User: The target is a PIN domain-containing protein from Chloroflexota: MMTPPRRLVDSGFLYALFDESAPQHHSARQVLDAQQATYFIPEVTLTEAAYLIRRSGGVDASLRFLDALIAFPKTFISILPQDMLRVREIMRSYTSARFDFVDCCIMALAERLEINSICTFDRRDFSIFRPIHIDHFDLLPHHPQGQTS

The starting minibinder is: SMTLEEFWEEIIDKAEEYLKAEEEAEGDPDARKARKASGEGEAAEEEINQMFLDFTYLYAMEREEEN

Predicted structure:
């Protein structure tokens, strides 16, 4: 019996997962449906997603998001002081890449928790970064749902 | 006035101080016991976490204004 893989999510993936009208909703659902996994939601990504949903869809969207989040099996994780120092180090080491702050938080958490997989539709920063615990992140979905000509 | 960059630097300074104090206490059993009894480490970590939460709200607001 193998333990389920452990996966960190970003705010865009959460939004896509919980909003059926999102263009990437189906792709996000397929990640969940393809394999049982343990999902870790960084508090910083939850805050960002909730804020954007409230601004775009008001109270009704926020209530639907909350209901979906409650039903979703997950573990919340916080940035610790040691992660904060690591975020600063990552930003300084990759100054020219101009990494997003929230992505650096996810990178630091992944290193401390030894998590190999990131659920995201914005692959740029995670593809550039070289974590200390593995050669490169496994970014999910592997082939984002898109229209071919 | 304080910028987001200045606020972040203050959080980092407190995180460094906290981690140094934890390391020093870990190397001295009497100091470790005293620190646990006082709750000083837990109080410092709670302050840093609250500062970090405040920072993330301000950061999110600035990003939205820039869009």
């Amino acid at each position: 019996m193998m333990t389920p893989p452990r996966r960190l999510v970003d705010s865009g993936f959460l939004y896509a997962l919980f909003d059926e009208s999102a263009p990437q909703h189906h792709s996000a659902r397929q990640v969940l449906d393809a394999q049982q996994a343990t999902y870790f939601i960084p508090e910083v990504t939850l805050t960002e997603a909730a804020y954007l949903i409230r601004r775009s869809g008001g109270v009704d969207a926020s209530l639907r998001f909350l209901d979906a989040l409650i039903a979703f099996p997950k573990t919340f994780i916080s940035i610790l002081p040691q992660d904060m120092l690591r975020v600063r180090e990552i930003m300084r080491s990759y100054t020219s890449a101009r990494f997003d702050f929230v992505d650096c938080c996810i990178m630091a958490l992944a290193e401390r928790l030894e998590i190999n997989s990131i659920c995201t539709f914005d692959r740029r920063d995670f593809s550039i970064f070289r974590p200390i615990h593995i050669d490169h992140f496994d970014l999910l979905p592997h082939h984002p749902q898109g229209q071919t000509s | 006035s304080m910028t987001l960059e200045e606020f972040w630097e203050e959080i980092i300074d407190k995180a460094e101080e906290y981690l140094k104090a934890e390391e020093e206490a870990e190397g001295d059993p009497d100091a470790r016991k005293a620190r646990k009894a006082s709750g000083e480490g837990e109080a410092a970590e709670e302050e840093i976490n609250q500062m970090f939460l405040d920072f993330t709200y301000l950061y999110a607001m600035e990003r939205e204004e820039e869009n």

Every structure and outcome here is computed, and none is measured.

Is the binder predicted to bind better with arginine in place of Ile11 and leucine in place of Ile12? Ile11 grazes the target's Met84, and Ile12 rests against its Met84, Leu85 and Arg88.

Expert: No, far worse than the starting design, our reference. No reliable binding arrangement emerges. A charge beside this hydrophobic patch may be costly, or leucine may fit poorly.

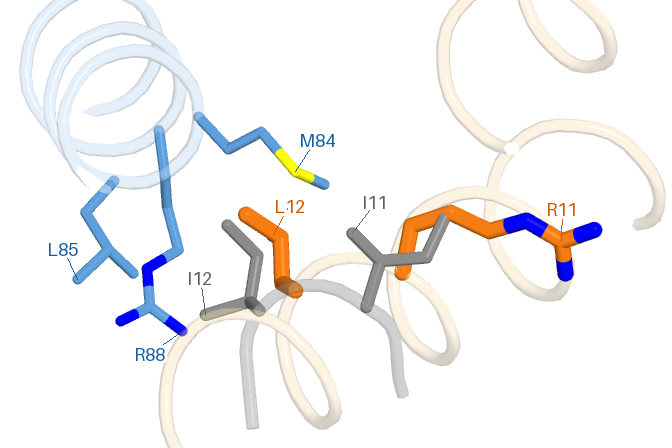
Arg11 and Leu12 by target Met84, Leu85 and Arg88, with old side chains gray, new ones orange and target residues blue. These views use one predicted model apiece and draw its polar contacts as dashes; some don't hold up in repeat predictions, and the text doesn't count them.

User: Do serine in place of Ile48 and phenylalanine in place of Tyr57 make a better predicted binder? Ile48 lies against target Pro81 and Met84, while Tyr57 skims target Thr47.

Expert: No, a much worse one. Phe57 settles against Thr47, but Ser48 hardly reaches its partners, and binder Trp8 loses Met84. Small, polar serine probably leaves a hydrophobic gap.

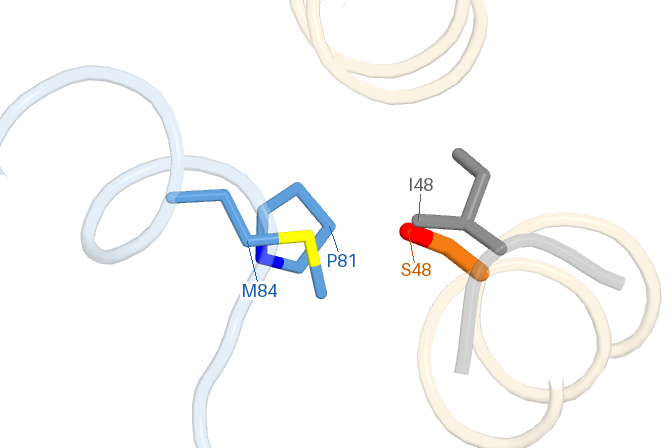
Ser48 with target Pro81 and Met84.

User: Do glycine in place of Arg63 and lysine in place of Glu64 improve or worsen predicted binding? Arg63 forms salt bridges with target Glu48 and Asp100, and Glu64 hydrogen-bonds to target Tyr51.

Expert: Neither; the pair looks neutral. Gly63 makes no lasting contact, while Lys64 lies along target Tyr51 and Leu52. Either the polar bonds matter little or lysine compensates.

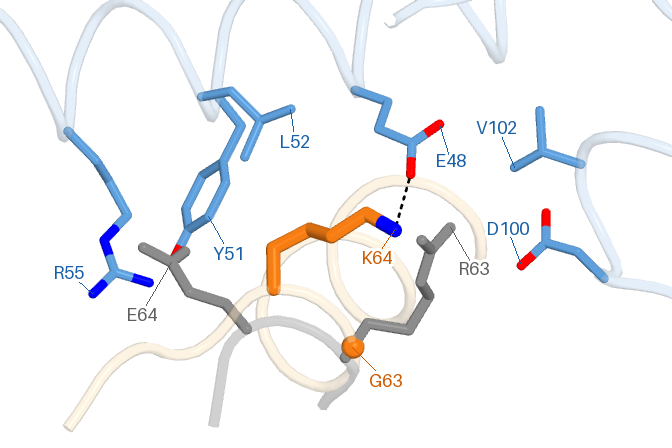
Gly63 and Lys64 near target Glu48, Tyr51, Leu52 and Asp100.

User: Say whether alanine in place of Glu26, which has no stable target contact, hurts or helps predicted binding.

Expert: Neither. Alanine also stays clear of the target, which likely explains it.

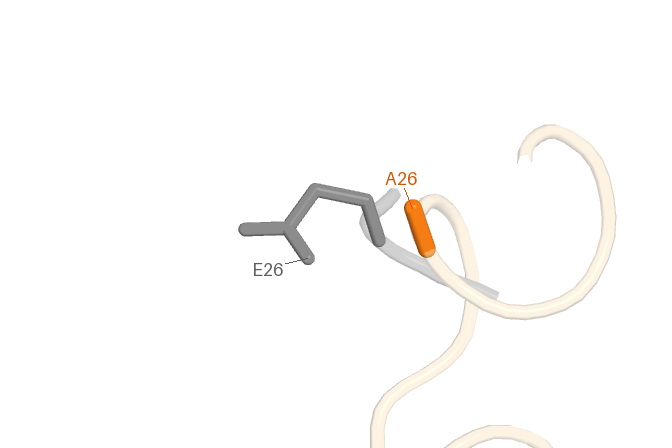
Ala26, with no target residue near enough to show.

User: Is predicted binding better with asparagine in place of Glu9 and lysine in place of Ile11? Glu9 forms a salt bridge with target Arg88, and Ile11 brushes target Met84.

Expert: No, far worse, and the binder's placement becomes uncertain. Both designs with a positive charge at 11 fare badly, though losing the salt bridge could also contribute.

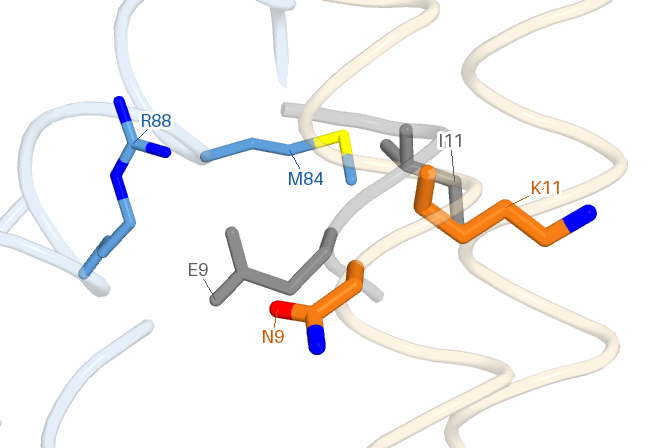
Asn9 and Lys11 near target Met84 and Arg88.

User: Do tyrosine in place of Glu9, the partner of target Arg88, and lysine in place of Glu45, which touches target Pro81, make a better predicted binder?

Expert: No, a worse one. Lys45 keeps Pro81, but Tyr9 finds no lasting partner, and binder Trp8 loses Met84. The missing salt bridge is a plausible cause.

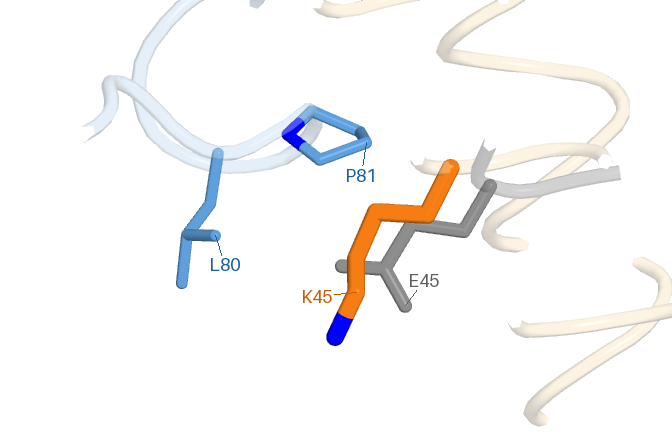
Lys45 beside target Leu80 and Pro81.

User: Does valine in place of Leu19 improve or worsen predicted binding? The leucine meets target Pro81, Gln82 and Leu85.

Expert: It improves it, and this design becomes the reference. Valine touches the same residues, so contacts don't explain the gain. Perhaps the shorter side chain fits more easily.

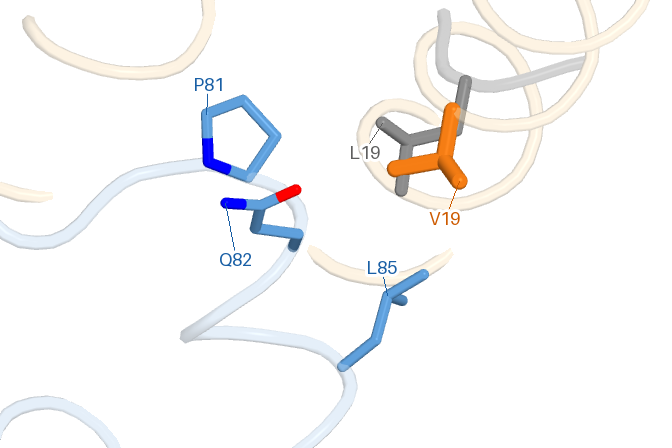
Val19 against target Pro81, Gln82 and Leu85.

User: Say whether asparagine in place of Glu45 and tryptophan in place of Glu64 hurt or help predicted binding. Glu45 touches target Pro81, and Glu64 now meets target Tyr51 and pairs with target Arg55.

Expert: Neither. Asn45 only grazes Pro81, while Trp64 covers target Tyr51 and Leu52, hydrogen-bonds to target Glu48 and makes a backbone hydrogen bond with Arg55. Gains and losses may cancel.

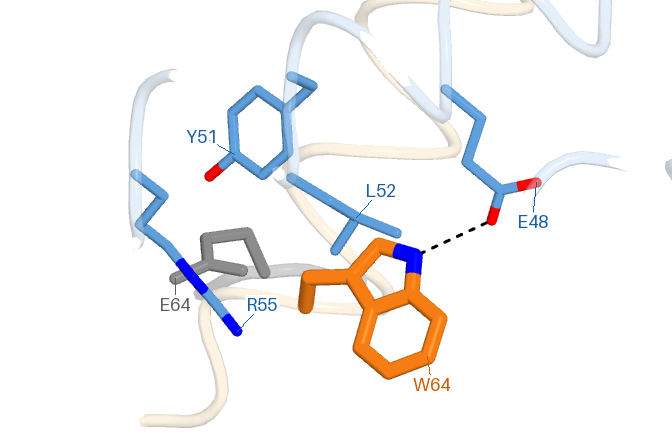
Trp64 among target Glu48, Tyr51, Leu52 and Arg55.

User: Is predicted binding better with phenylalanine in place of Ile48 and histidine in place of Phe55? Ile48 contacts target Pro81 and Met84, and Phe55 contacts target Phe101.

Expert: No, far worse, with no dependable model of the complex. A rigid ring may crowd position 48, and polar histidine may suit Phe101 poorly.

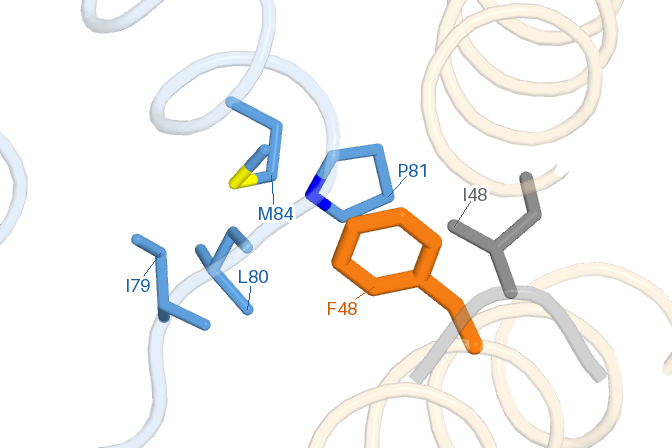
Phe48 near target Ile79, Pro81 and Met84.

User: Do valine in place of Thr56 and phenylalanine in place of Glu64 make a better predicted binder? Thr56 touches target Val44, and Glu64 touches target Tyr51 and Arg55.

Expert: Yes, and both enter the reference. Val56 keeps Val44, with a methyl replacing threonine's hydroxyl. Phe64 gives up the salt bridge and rests on target Glu48 and Tyr51. Better nonpolar packing is likely, but neither mutation can be credited alone.

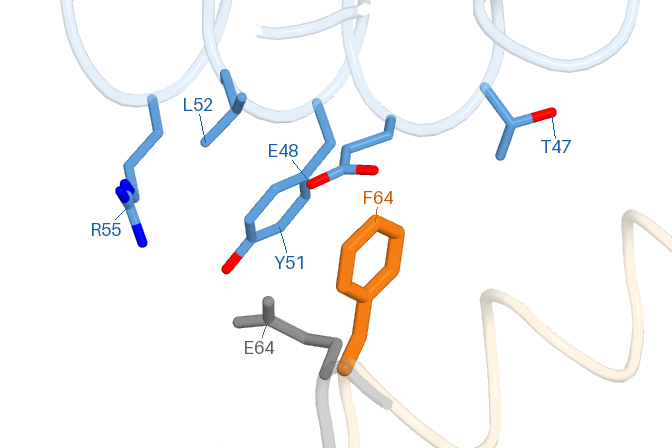
Phe64 beside target Glu48 and Tyr51.

User: Does lysine in place of Met61, which has no persistent target contact, improve or worsen predicted binding?

Expert: Neither; it looks neutral. Lysine makes no contact either, and presumably stays in solvent.

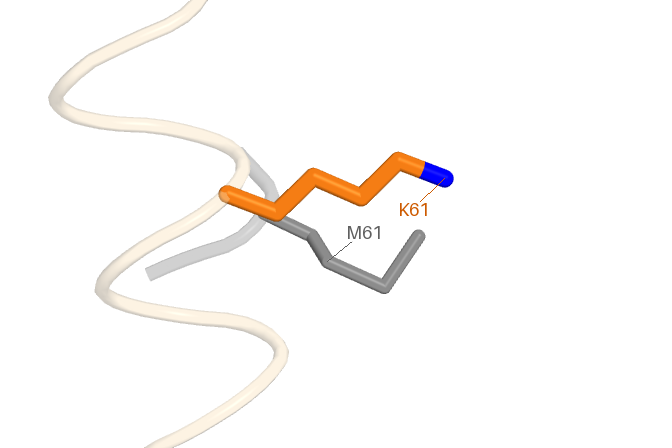
Lys61, with no target residue close enough to draw.

User: Say whether leucine in place of Glu16 and phenylalanine in place of Asn49 hurt or help predicted binding. Glu16 touches target Leu85 and pairs with target Arg88, while Asn49 skims target Ile79, Pro81 and Met84.

Expert: They hurt badly. Leu16 keeps Leu85 without the salt bridge, Phe49 reaches target Glu43 and Ser78, and binder Val19 loses Pro81. The lost charge or the added bulk could be responsible.

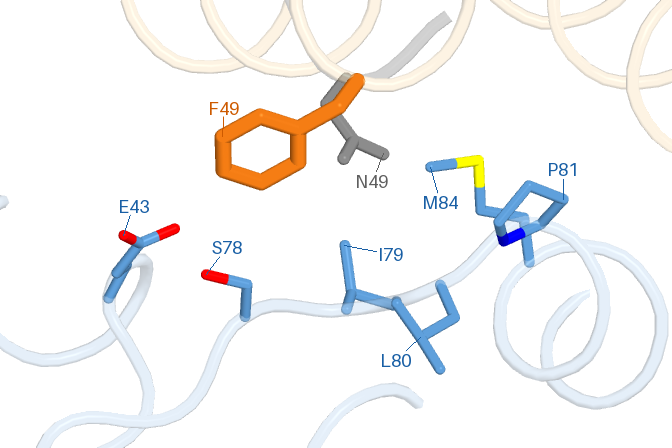
Phe49 near target Glu43, Ser78 and Ile79.

User: Is predicted binding better with methionine in place of Ala15 and tyrosine in place of Glu45? Both old residues touch target Pro81, and Ala15 also meets target Leu85.

Expert: No, far worse, and no trustworthy placement is found. Larger side chains around Pro81 may hold the binder's helices off the target.

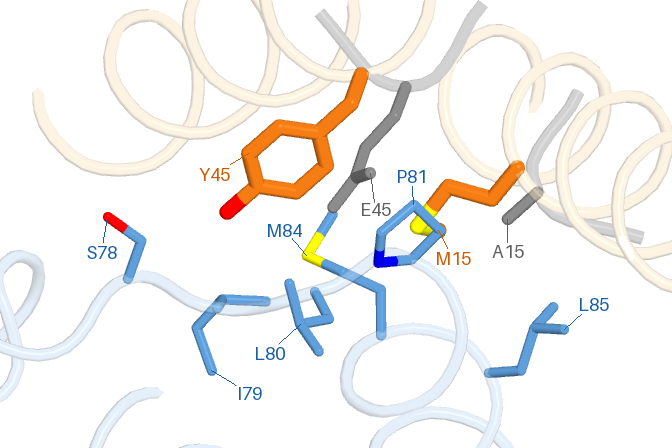
Met15 and Tyr45 around target Pro81, Met84 and Leu85.

User: Do isoleucine in place of Tyr18 and glutamine in place of Ile48 make a better predicted binder? Both old residues touch target Pro81, and Ile48 also meets target Met84.

Expert: No, a much worse one. Ile18 keeps Pro81, Gln48 keeps only Met84, and binder Trp8 loses Met84. Every replacement of Ile48 accompanies a large drop, suggesting a snug hydrophobic site, although none comes alone.

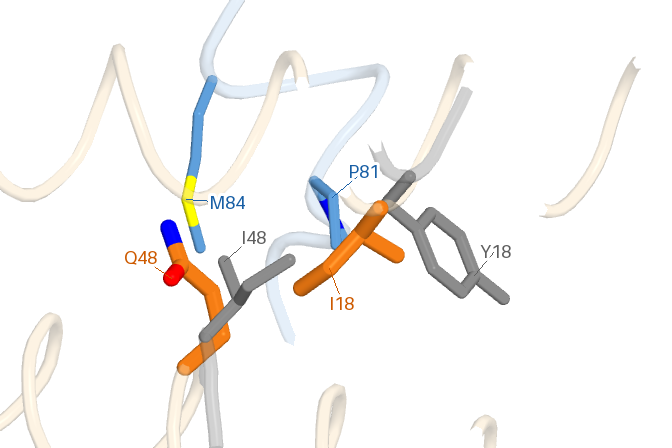
Ile18 and Gln48 with target Pro81 and Met84.

User: Does glutamate in place of Tyr18, on target Pro81, improve or worsen predicted binding?

Expert: It worsens it greatly. Glu18 still reaches Pro81, but contacts shift, with binder Ala15 gaining target Met84 as Trp8 loses it. Aromatic rings stack well on proline, which may be what both glutamate and isoleucine lack.

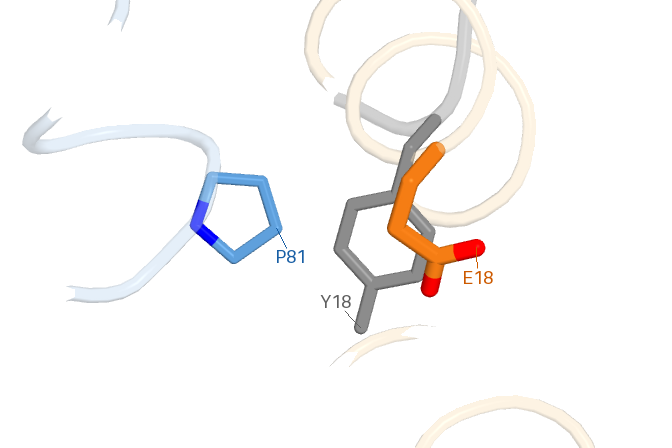
Glu18 beside target Pro81.

User: Say whether methionine in place of Phe55 and leucine in place of Phe64 hurt or help predicted binding. Phe55 touches target Phe101, and Phe64 touches target Glu48 and Tyr51.

Expert: They hurt. Met55 keeps Phe101, and Leu64 keeps only Tyr51. Flat rings probably cover these aromatic partners better.

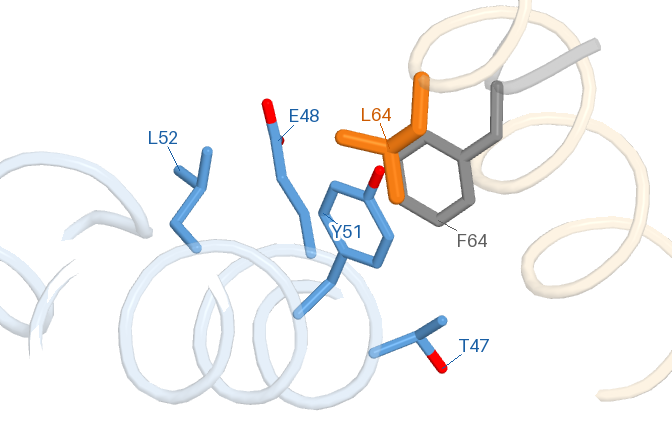
Leu64 near target Glu48 and Tyr51.

User: Is predicted binding better with proline in place of Glu45, on target Pro81, and leucine in place of Phe64, on target Glu48 and Tyr51?

Expert: No, worse. Pro45 keeps Pro81, while Leu64 trades Glu48 for target Arg55. Leu64 is common to this setback and the previous one, though proline may also strain the helix.

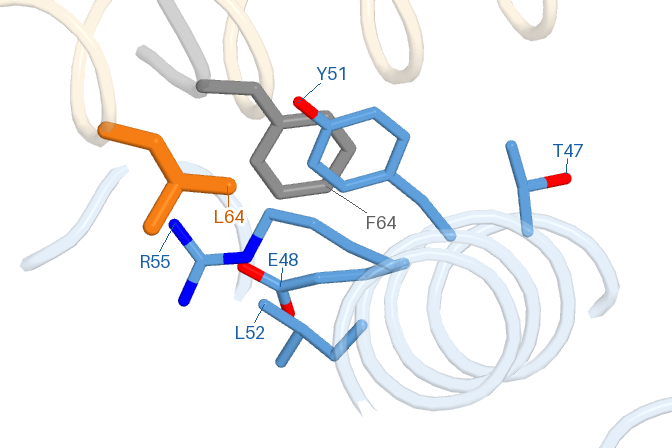
Leu64 near target Tyr51 and Arg55.

User: Do arginine in place of Leu53 and isoleucine in place of Ala60 make a better predicted binder? Leu53 grazes target Glu43, and Ala60 has no lasting target contact.

Expert: Yes, and both join the reference. Arg53 lies against Glu43, an opposite charge, though no salt bridge appears. Ile60 reaches target Thr47, Glu48 and Tyr51, likely filling space that alanine leaves empty. Either could drive the gain.

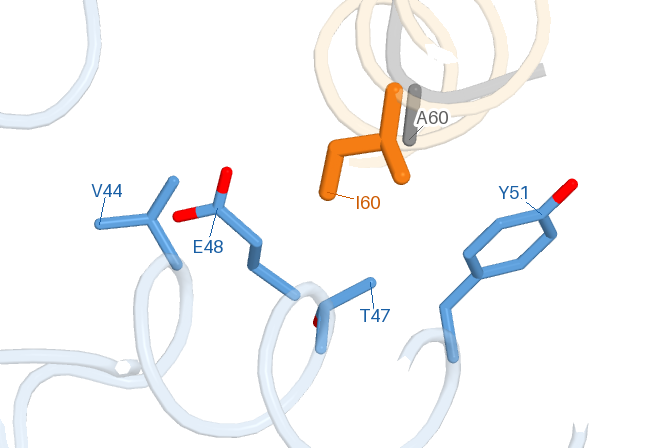
Ile60 against target Thr47, Glu48 and Tyr51.

User: Does lysine in place of Asp54, which has no stable target contact, improve or worsen predicted binding?

Expert: Neither; it looks neutral. Lys54 also stays off the target, so the charge reversal probably goes unfelt.

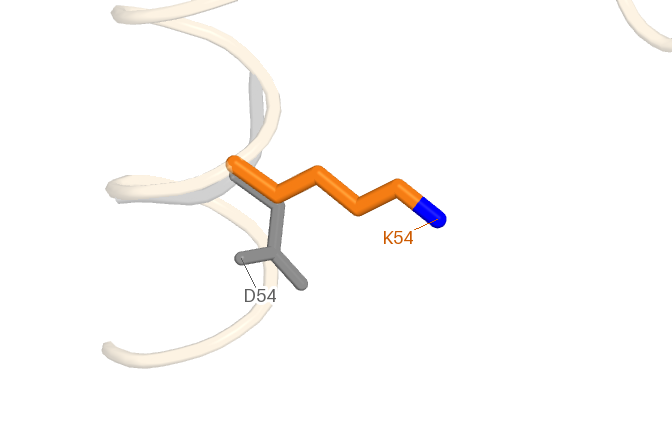
Lys54, with no target residue within drawing range.

User: Which design is best overall, and what does this target want?

Expert: The best carries Val19, Arg53, Val56, Ile60 and Phe64: SMTLEEFWEEIIDKAEEYVKAEEEAEGDPDARKARKASGEGEAAEEEINQMFRDFVYLYIMERFEEN

It is predicted to bind far better than the start, with a confidently modelled interface.

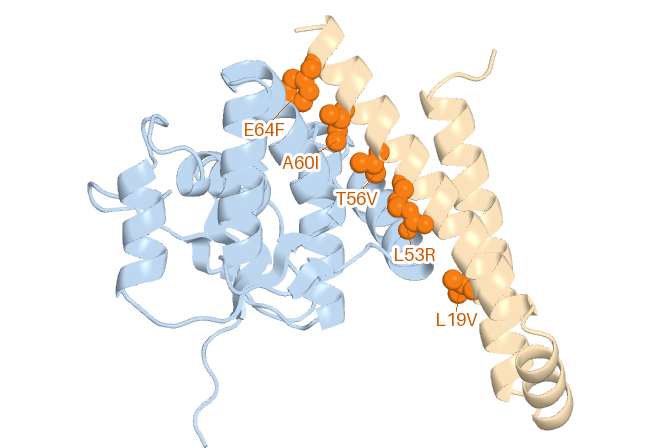
The final complex, with the target pale blue, the binder pale orange and changed side chains as orange spheres.

The predictions favor a close hydrophobic fit around target Pro81, Met84, Leu85 and Phe101. The binder supplies it with aromatic Trp8, Tyr18, Phe52, Phe55 and Tyr59, branched Ile12 and Ile48, and compact Ala15 and Val19. Tyr18 and Val19 have direct support from single mutations, while the rest are inferred from paired mutations or contacts.

Along the target helix from Glu43 to Leu52, they favor Arg53 by the acid, branched nonpolar Val56 and Ile60, and Phe64 against Tyr51. Glu9 and Glu16 near target Arg88 seem worth keeping, whereas binder positions 26, 54 and 61 tolerate the changes tried.

The predictions argue against losing the ring at 18. More tentatively, they disfavor positive charge at 11, added bulk at 15 or 49, leucine at 64, and replacing Ile48 or Phe55.